The binder covers a patch of Bacteroidota 7,8-dihydroneopterin aldolase where a helix and neighbouring strands meet a loop rich in proline and acidic residues.

Target sequence: MNSEKFEIIEVSGLRFHAYHGCMAEETKIGGEYRVDVRLVVDMRQSGQSDSLSDTVDYCAVHKIVKKEMAIPSKLIEHVGRRIVESLKSELSLAKTIEIKLTKFSPPIDGDCESVAVIMNA

The starting design is a helical minibinder of 87 residues: GKAAEIFRIIRERASEVFPDKDLLMKIVKVLEKNRGSDYSFSSYSELKKFLVENGLESKDKRFYLAIGLLINLISFAKREIIELEEQ

Predicted starting complex, target first:
């Protein structure tokens, strides 16, 4: 009987300067963002080959996140949804994906260090 | 050097970005008064602490907005300098 074996891959602390947000100032000078990705991967084929096609390539994770972060949006939850859906669509070995998208130093009328969204697919 | 270029970019863009010119001028005076060719703040909390310690009042509701805009403008300025050096 094959016991289920899953690998958890985390790609943490991906940093971007990006131009999301509702304020005109945000579209002009942008802001600092962090993306953390956690993937549950089915590894039943692991150990049969030393091939990137048999696992999740963290460079591919970075490229997908970078592409989506480069497309400005007003709401960070919209950006987060694009990211997690693109990861799920392009990384067929991932059973589940969770991301945390953090916007640092949001320019609001309040004492706030960051805001974040956590999304699953 | 690099600090002078960061300050140049901040001064050029600050009037476009900051909605409150009186608050902007107070912040600029505090930054200029305090020595630091590498006046690089890495976080919201670091910049807030520095400004409060140097006498800026937190009673102005635009104070926190200004911190967020300024830290992001510093980040923007650093990125522009890196891009110029790569040319």
């Amino acid at each position: 009987m094959n016991s289920e074996k899953f690998e958890i891959i985390e790609v943490s602390g991906l940093r971007f300067h990006a131009y999301h947000g509702c304020m005109a100032e945000e579209t002009k000078i942008g802001g600092e963002y962090r993306v953390d990705v956690r993937l549950v991967v089915d590894m039943r084929q692991s150990g049969q080959s030393d091939s990137l096609s048999d696992t999740v390539d963290y460079c591919a994770v970075h490229k997908i996140v970078k592409k989506e972060m480069a497309i400005p949006s007003k709401l960070i939850e919209h950006v987060g949804r694009r990211i997690v859906e693109s990861l799920k669509s392009e990384l067929s070995l991932a059973k589940t994906i969770e991301i945390k998208l953090t916007k640092f130093s949001p320019p609001i009328d309040g004492d706030c260090e960051s805001v974040a969204v956590i999304m699953n697919a | 050097g690099k600090a002078a270029e960061i300050f140049r970019i901040i001064r050029e863009r600050a009037s476009e970005v900051f909605p409150d010119k009186d608050l902007l001028m107070k912040i600029v005076k505090v930054l200029e008064k305090n020595r630091g060719s590498d006046y690089s703040f890495s976080s919201y909390s670091e910049l807030k602490k520095f400004l409060v310690e140097n006498g800026l009042e937190s009673k102005d509701k635009r104070f926190y907005l200004a911190i967020g805009l300024l830290i992001n403008l510093i980040s923007f300025a650093k990125r522009e300098i890196i891009e110029l050096e790569e040319q």

All structures and binding outcomes here come from computation, not experiment. The binder's third helix sits against target Asp111 and Glu113, while its fourth runs along the target's Ser105–Asp111 loop and on to target Ile29, Glu32 and His17.

## Variant 1

Y64H with G68A is predicted to benefit binding. His64 lies against target Gly110 and Asp111, as the tyrosine did. Ala68 adds a methyl group that rests on target Ser105 and Pro107, which glycine only grazed. That may improve the fit, though neither mutation is tested alone. Both are kept.

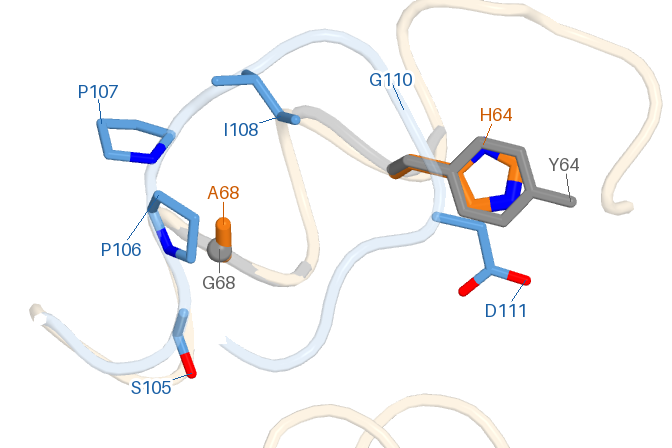
Y64H and G68A beside target Ser105, Pro107, Gly110 and Asp111, with old side chains gray, new ones orange and target residues blue. Only one of the repeated predictions is pictured each time, with dashes for its possible hydrogen bonds; some don't hold up in repeat predictions, and the text doesn't count them.

## Variant 2

For R35P with S45R, the prediction is worse binding. Binder position 35 has no stable target contact either way. Arg45 leans on target Glu113 but loses serine's hydrogen bonds to it, and binder Tyr44 loses its bond to target Asp111. These losses plausibly explain the decline.

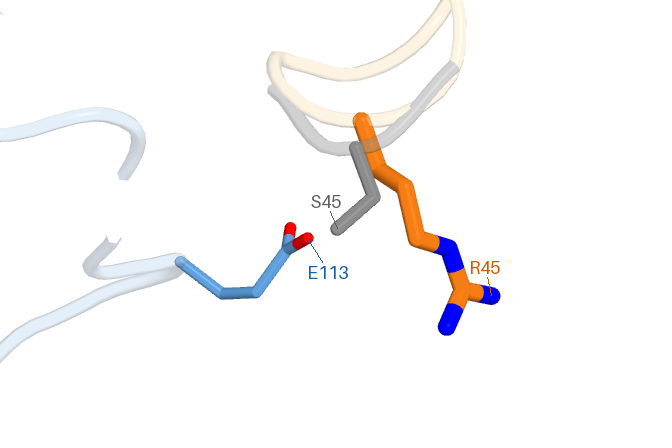
S45R beside target Glu113.

## Variant 3

With K48Y, R62Q and F76L, engagement with the target likely fades sharply. Tyr48 cannot replace lysine's salt bridge to target Asp111, and binder Tyr44, Ser45 and Ser75 all lose hydrogen bonding. Position 62 remains marginal, while Leu76 keeps target Ile29 and adds His17. New polar contacts elsewhere apparently fail to compensate.

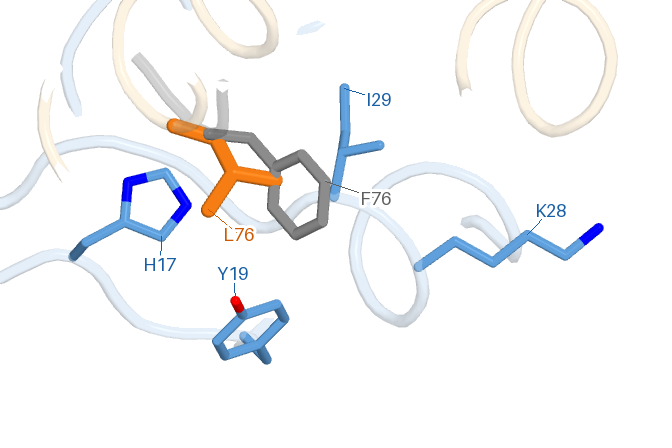
F76L among target His17, Tyr19, Lys28 and Ile29.

## Variant 4

With Y44S, K61P and L65M in place, the binder is predicted to underperform the best design so far. Serine lacks the reach of Tyr44, giving up its hydrogen bond to target Asp111 and its packing against Asp111 and Glu113. That probably outweighs Met65's added contact with target Met23. Position 61 only brushes the target in either form.

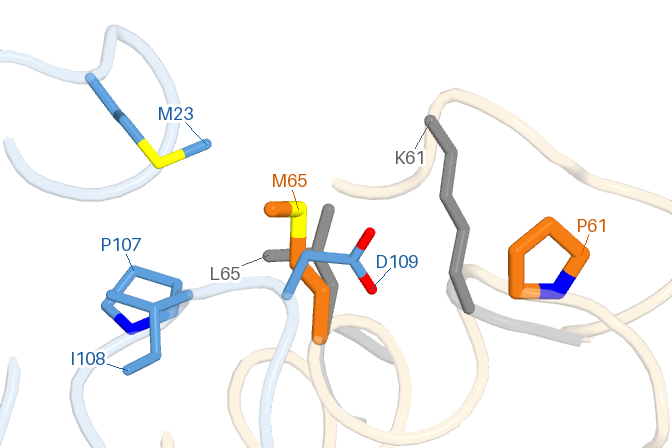
L65M and K61P near target Met23, Pro107, Ile108 and Asp109.

## Variant 5

If tested, P19K, I71K and I82E together should come out ahead of the best design so far. Lys19 reaches from a binder loop to form a salt bridge with target Glu25, and Lys71 settles against target Ser105, which isoleucine hardly reached. Position 82 stays off the interface. Positive charge plausibly suits this acidic surface, and all three mutations carry forward.

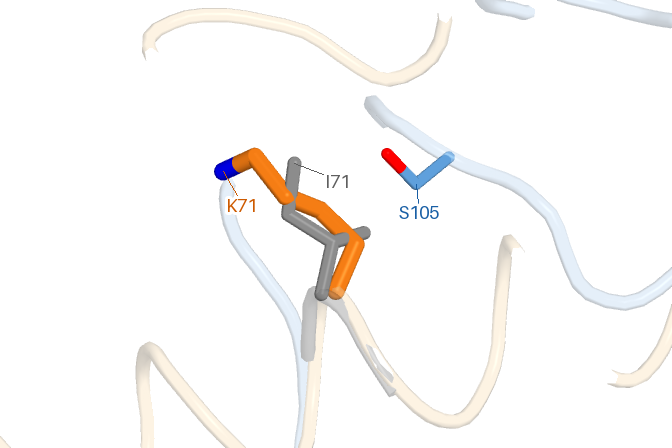
I71K beside target Ser105.

## Variant 6

For R62K, L65M and R79H, the computed call is better binding. The flexible Met65 contacts target Ile108 as well as Pro107, His79 takes over arginine's place against target His17, and position 62 makes no lasting contact. Binder Lys71 gains a salt bridge to target Glu32 as binder Ser75 loses its hydrogen bond there, so the benefit may be partly indirect. All three are kept.

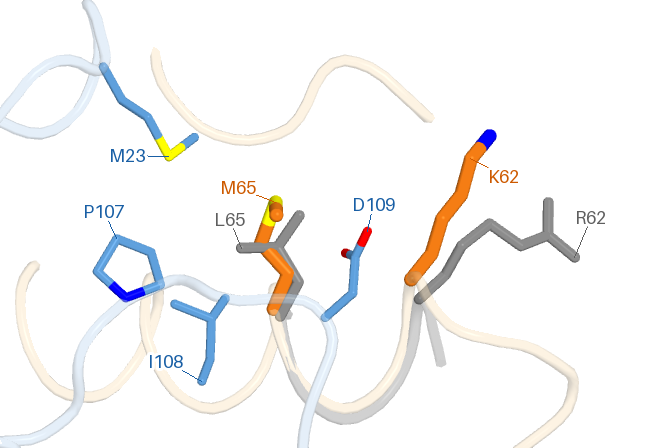
L65M and R62K near target Met23, Pro107, Ile108 and Asp109.

## Variant 7

E16N, K48R and N72D are predicted to be very harmful to binding. Position 16 is peripheral, and Arg48 preserves the salt bridge to target Asp111. Suspicion falls on Asp72, which cannot donate asparagine's hydrogen bond to the target's Ser105 backbone and presses a negative charge against target Ile29, Gly30 and Gly31.

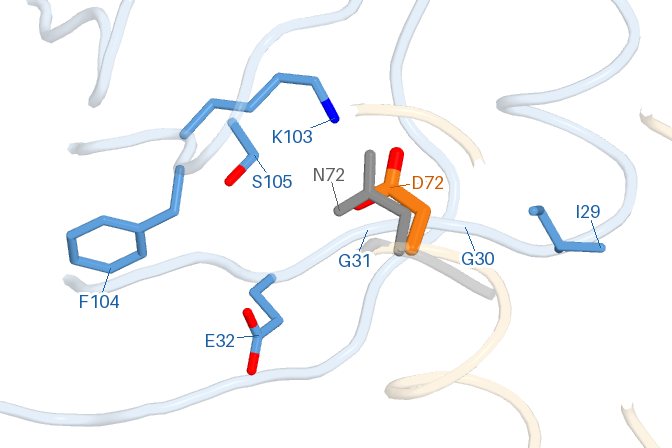
N72D near target Ile29, Gly30, Gly31 and Ser105.

## Variant 8

For H64Y with A68G, the prediction is no real difference. This reversal of variant 1 loosens position 68's packing on target Ser105 and Pro107, but binder Met65 gains a backbone hydrogen bond to target Ile108, and binder Ser75 bonds to target Glu32 again. The earlier benefit seems to depend on context. His64 and Ala68 stay.

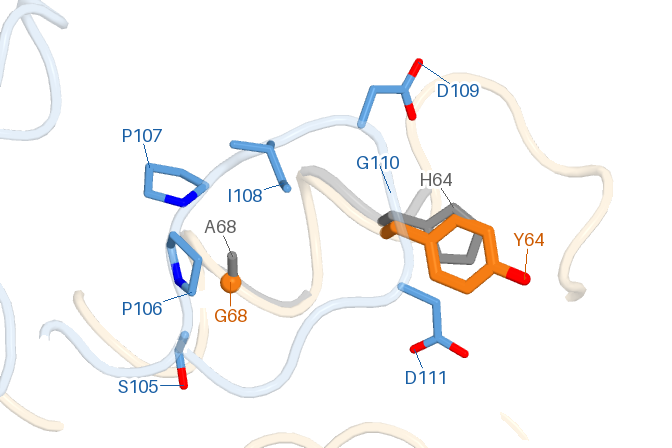
H64Y and A68G along the target loop from Ser105 to Asp111.

## Variant 9

With E16S, S45P and K48Y, engagement is expected to fall steeply. Pro45 touches target Glu113 but has neither a hydroxyl nor a backbone NH to retain serine's hydrogen bonds. Tyr48 again forfeits the salt bridge to target Asp111. With position 16 at the fringe, the third helix's lost polar contacts are the likely cause.

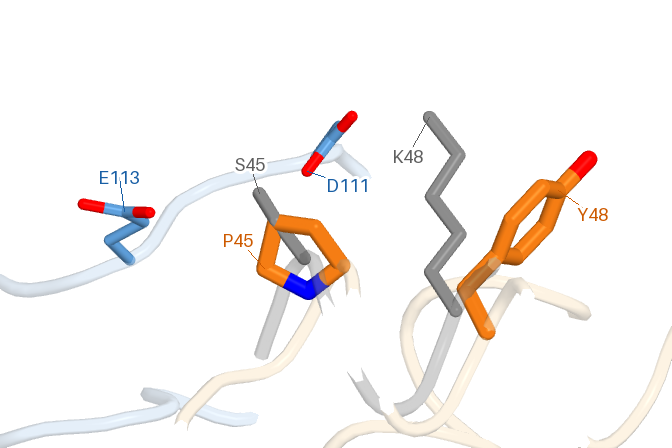
S45P and K48Y opposite target Asp111 and Glu113.

## Variant 10

With H64Y, M65L and F76Y in place, the modelled binder appears to match the best design so far. Tyr64 and Leu65 add contact with target Asp109, and Leu65 makes a backbone hydrogen bond to target Ile108, while binder Ala68 slips off target Pro107. Tyr76 covers target Ile29 as phenylalanine did. These conservative swaps are not kept.

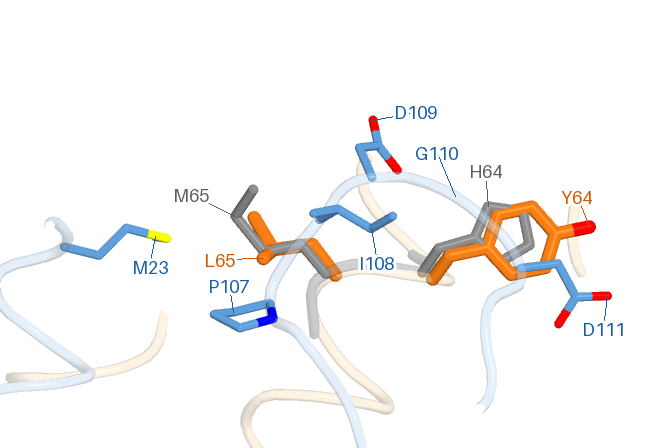
M65L and H64Y near target Met23 and Pro107 through Asp111.

## Variant 11

S45R with I81V should come out behind the best design so far. Position 81 lies away from the target. This time Arg45 forms a salt bridge with target Glu113, yet serine's hydrogen bonds disappear again. Close hydrogen bonding seems to matter more here than complementary charge.

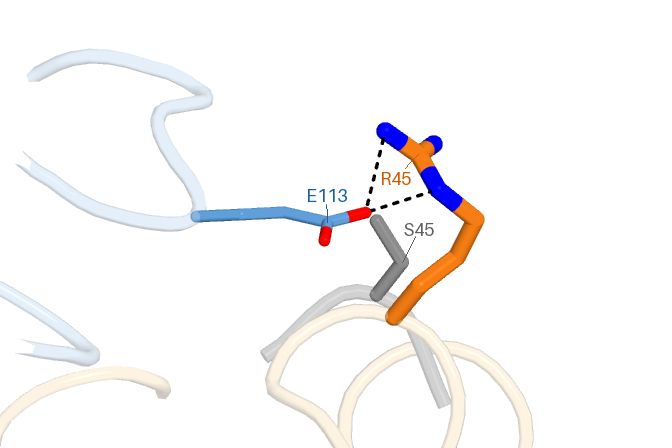
S45R next to target Glu113.

## Variant 12

With E16Q, A68R and F76W, the binder likely ranks far below the best design so far. Arg68 hydrogen bonds to the target backbone at Gly110 and Cys112, but binder positions 68 and 69 lose target Pro107, and binder Met65 loses target Ile108. The long side chain may wedge helix and loop apart. Trp76 adds contact with target Tyr19, and Gln16 stays peripheral.

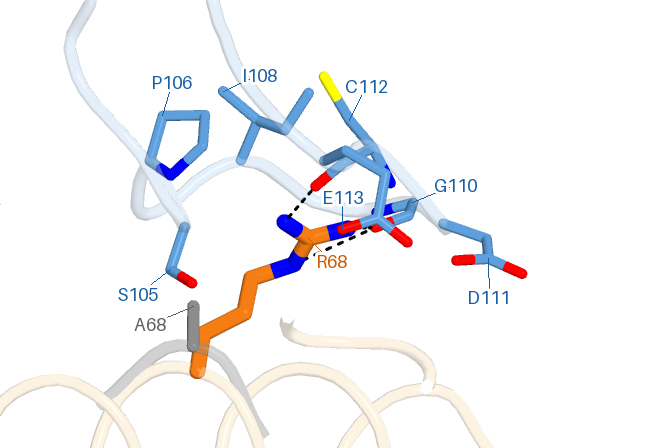
A68R near target Ser105, Gly110, Asp111 and Cys112.

## Variant 13

K48R with E57K is predicted to be inconsequential for binding. Arginine maintains lysine's salt bridge to target Asp111, and position 57 sits in a binder loop clear of the target. Either positive residue seems to serve at 48, which further implicates Asp72 in variant 7. Neither mutation is kept.

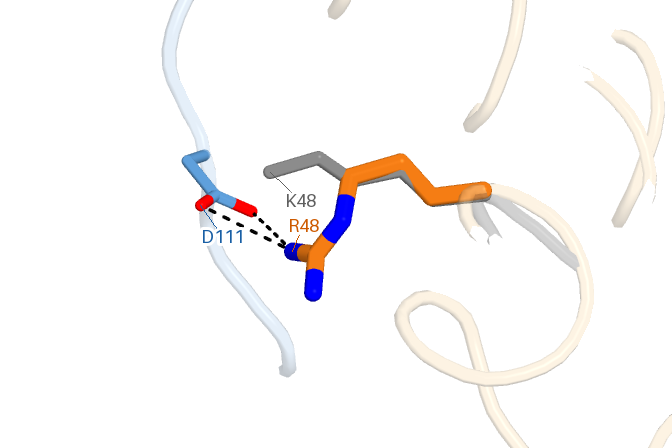
K48R beside target Asp111.

## Variant 14

For Y44F, K48R and F76R, the computed verdict is worse binding. Phe44 lacks the hydroxyl that bonded to target Asp111. Arg76 leaves target Ile29, instead hydrogen bonding to target Tyr19 and the Lys28 backbone. Since Arg48 keeps its salt bridge and was tolerated before, the cost probably lies at 44, 76 or both.

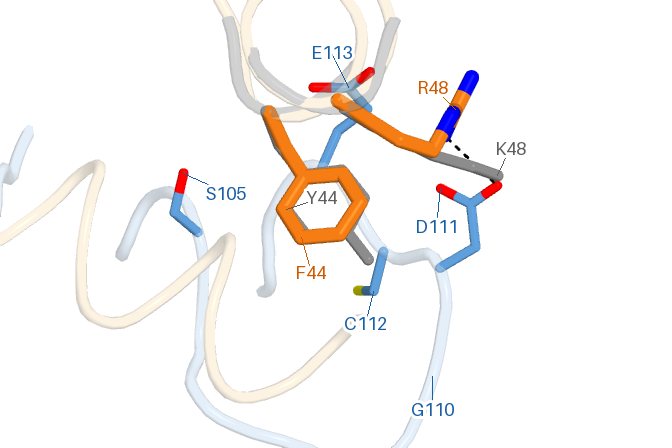
Y44F and K48R near target Asp111, Cys112 and Glu113.

## Variant 15

With A68N, K71H and S75T, engagement likely weakens greatly. Asn68 trades contact with target Pro107 for a hydrogen bond to the Pro106 backbone. His71 bonds to target Ser105 but gives up the salt bridge to Glu32, and Thr75 loses serine's bond to target His17. Any of these losses could contribute.

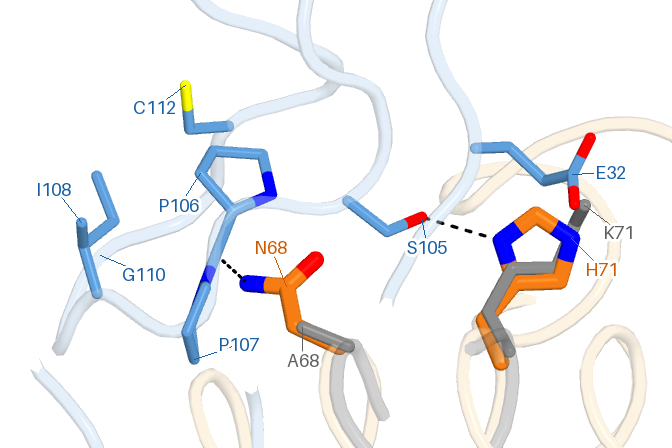
A68N and K71H near target Glu32, Ser105, Pro106 and Pro107.

## Variant 16

With S45T, L69Y and N72K in place, the binder is predicted to fall far short of the best design so far. Thr45 retains a hydroxyl but not the hydrogen bonds to target Glu113. The bulkier Tyr69 keeps target Glu25 but loses Pro107. Lys72 lies against target Ile29 and Pro107 without asparagine's bond to the Ser105 backbone, suggesting that neither charge replaces the amide.

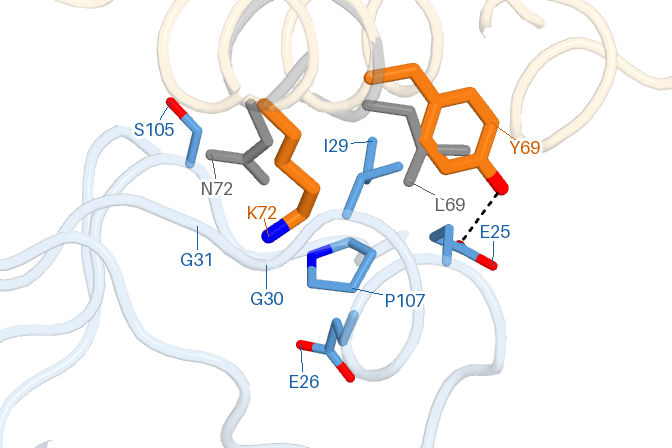
N72K and L69Y near target Glu25, Ile29, Ser105 and Pro107.

## The resulting design

Variant 6 is the best overall and is predicted to bind far better than the start. It carries P19K, R62K, Y64H, L65M, G68A, I71K, R79H and I82E.

Final sequence: GKAAEIFRIIRERASEVFKDKDLLMKIVKVLEKNRGSDYSFSSYSELKKFLVENGLESKDKKFHMAIALLKNLISFAKHEIEELEEQ

Its interface is modelled with confidence, although binder Lys19 now sits near the like-charged target Lys28, so its earlier salt bridge is uncertain.

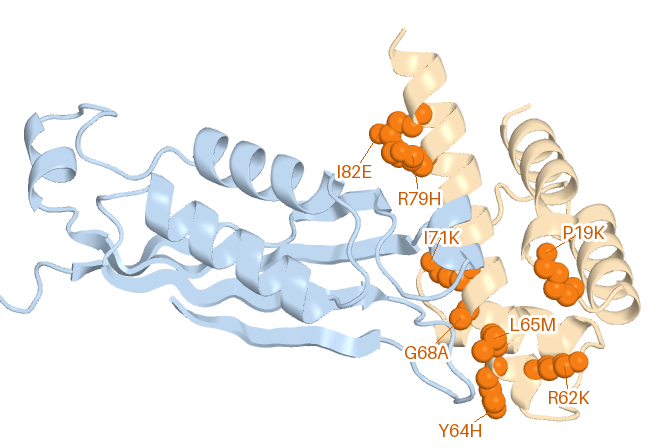
The final complex, with the target pale blue, the binder pale orange and side chains that differ from the start as orange spheres.

## What this target wants

Against target Asp111 and Glu113, the predictions favor precise polar contacts from the binder's third helix: tyrosine at 44, serine at 45, and lysine or arginine at 48. Along the fourth helix, they favor histidine or tyrosine at 64, methionine or leucine at 65, a small residue at 68 and leucine at 69 to fit the target loop. Further along, they favor binder Asn72 for the target's Ser105 backbone, Lys71 and Ser75 for target Glu32 and His17, and phenylalanine or tyrosine at 76 over target Ile29.

Because mutations came in groups, these preferences are inferences. The predictions argue against bulk at binder positions 45 and 68, either charge at 72, and losing the positive charge at 48, even when new contacts appear in exchange.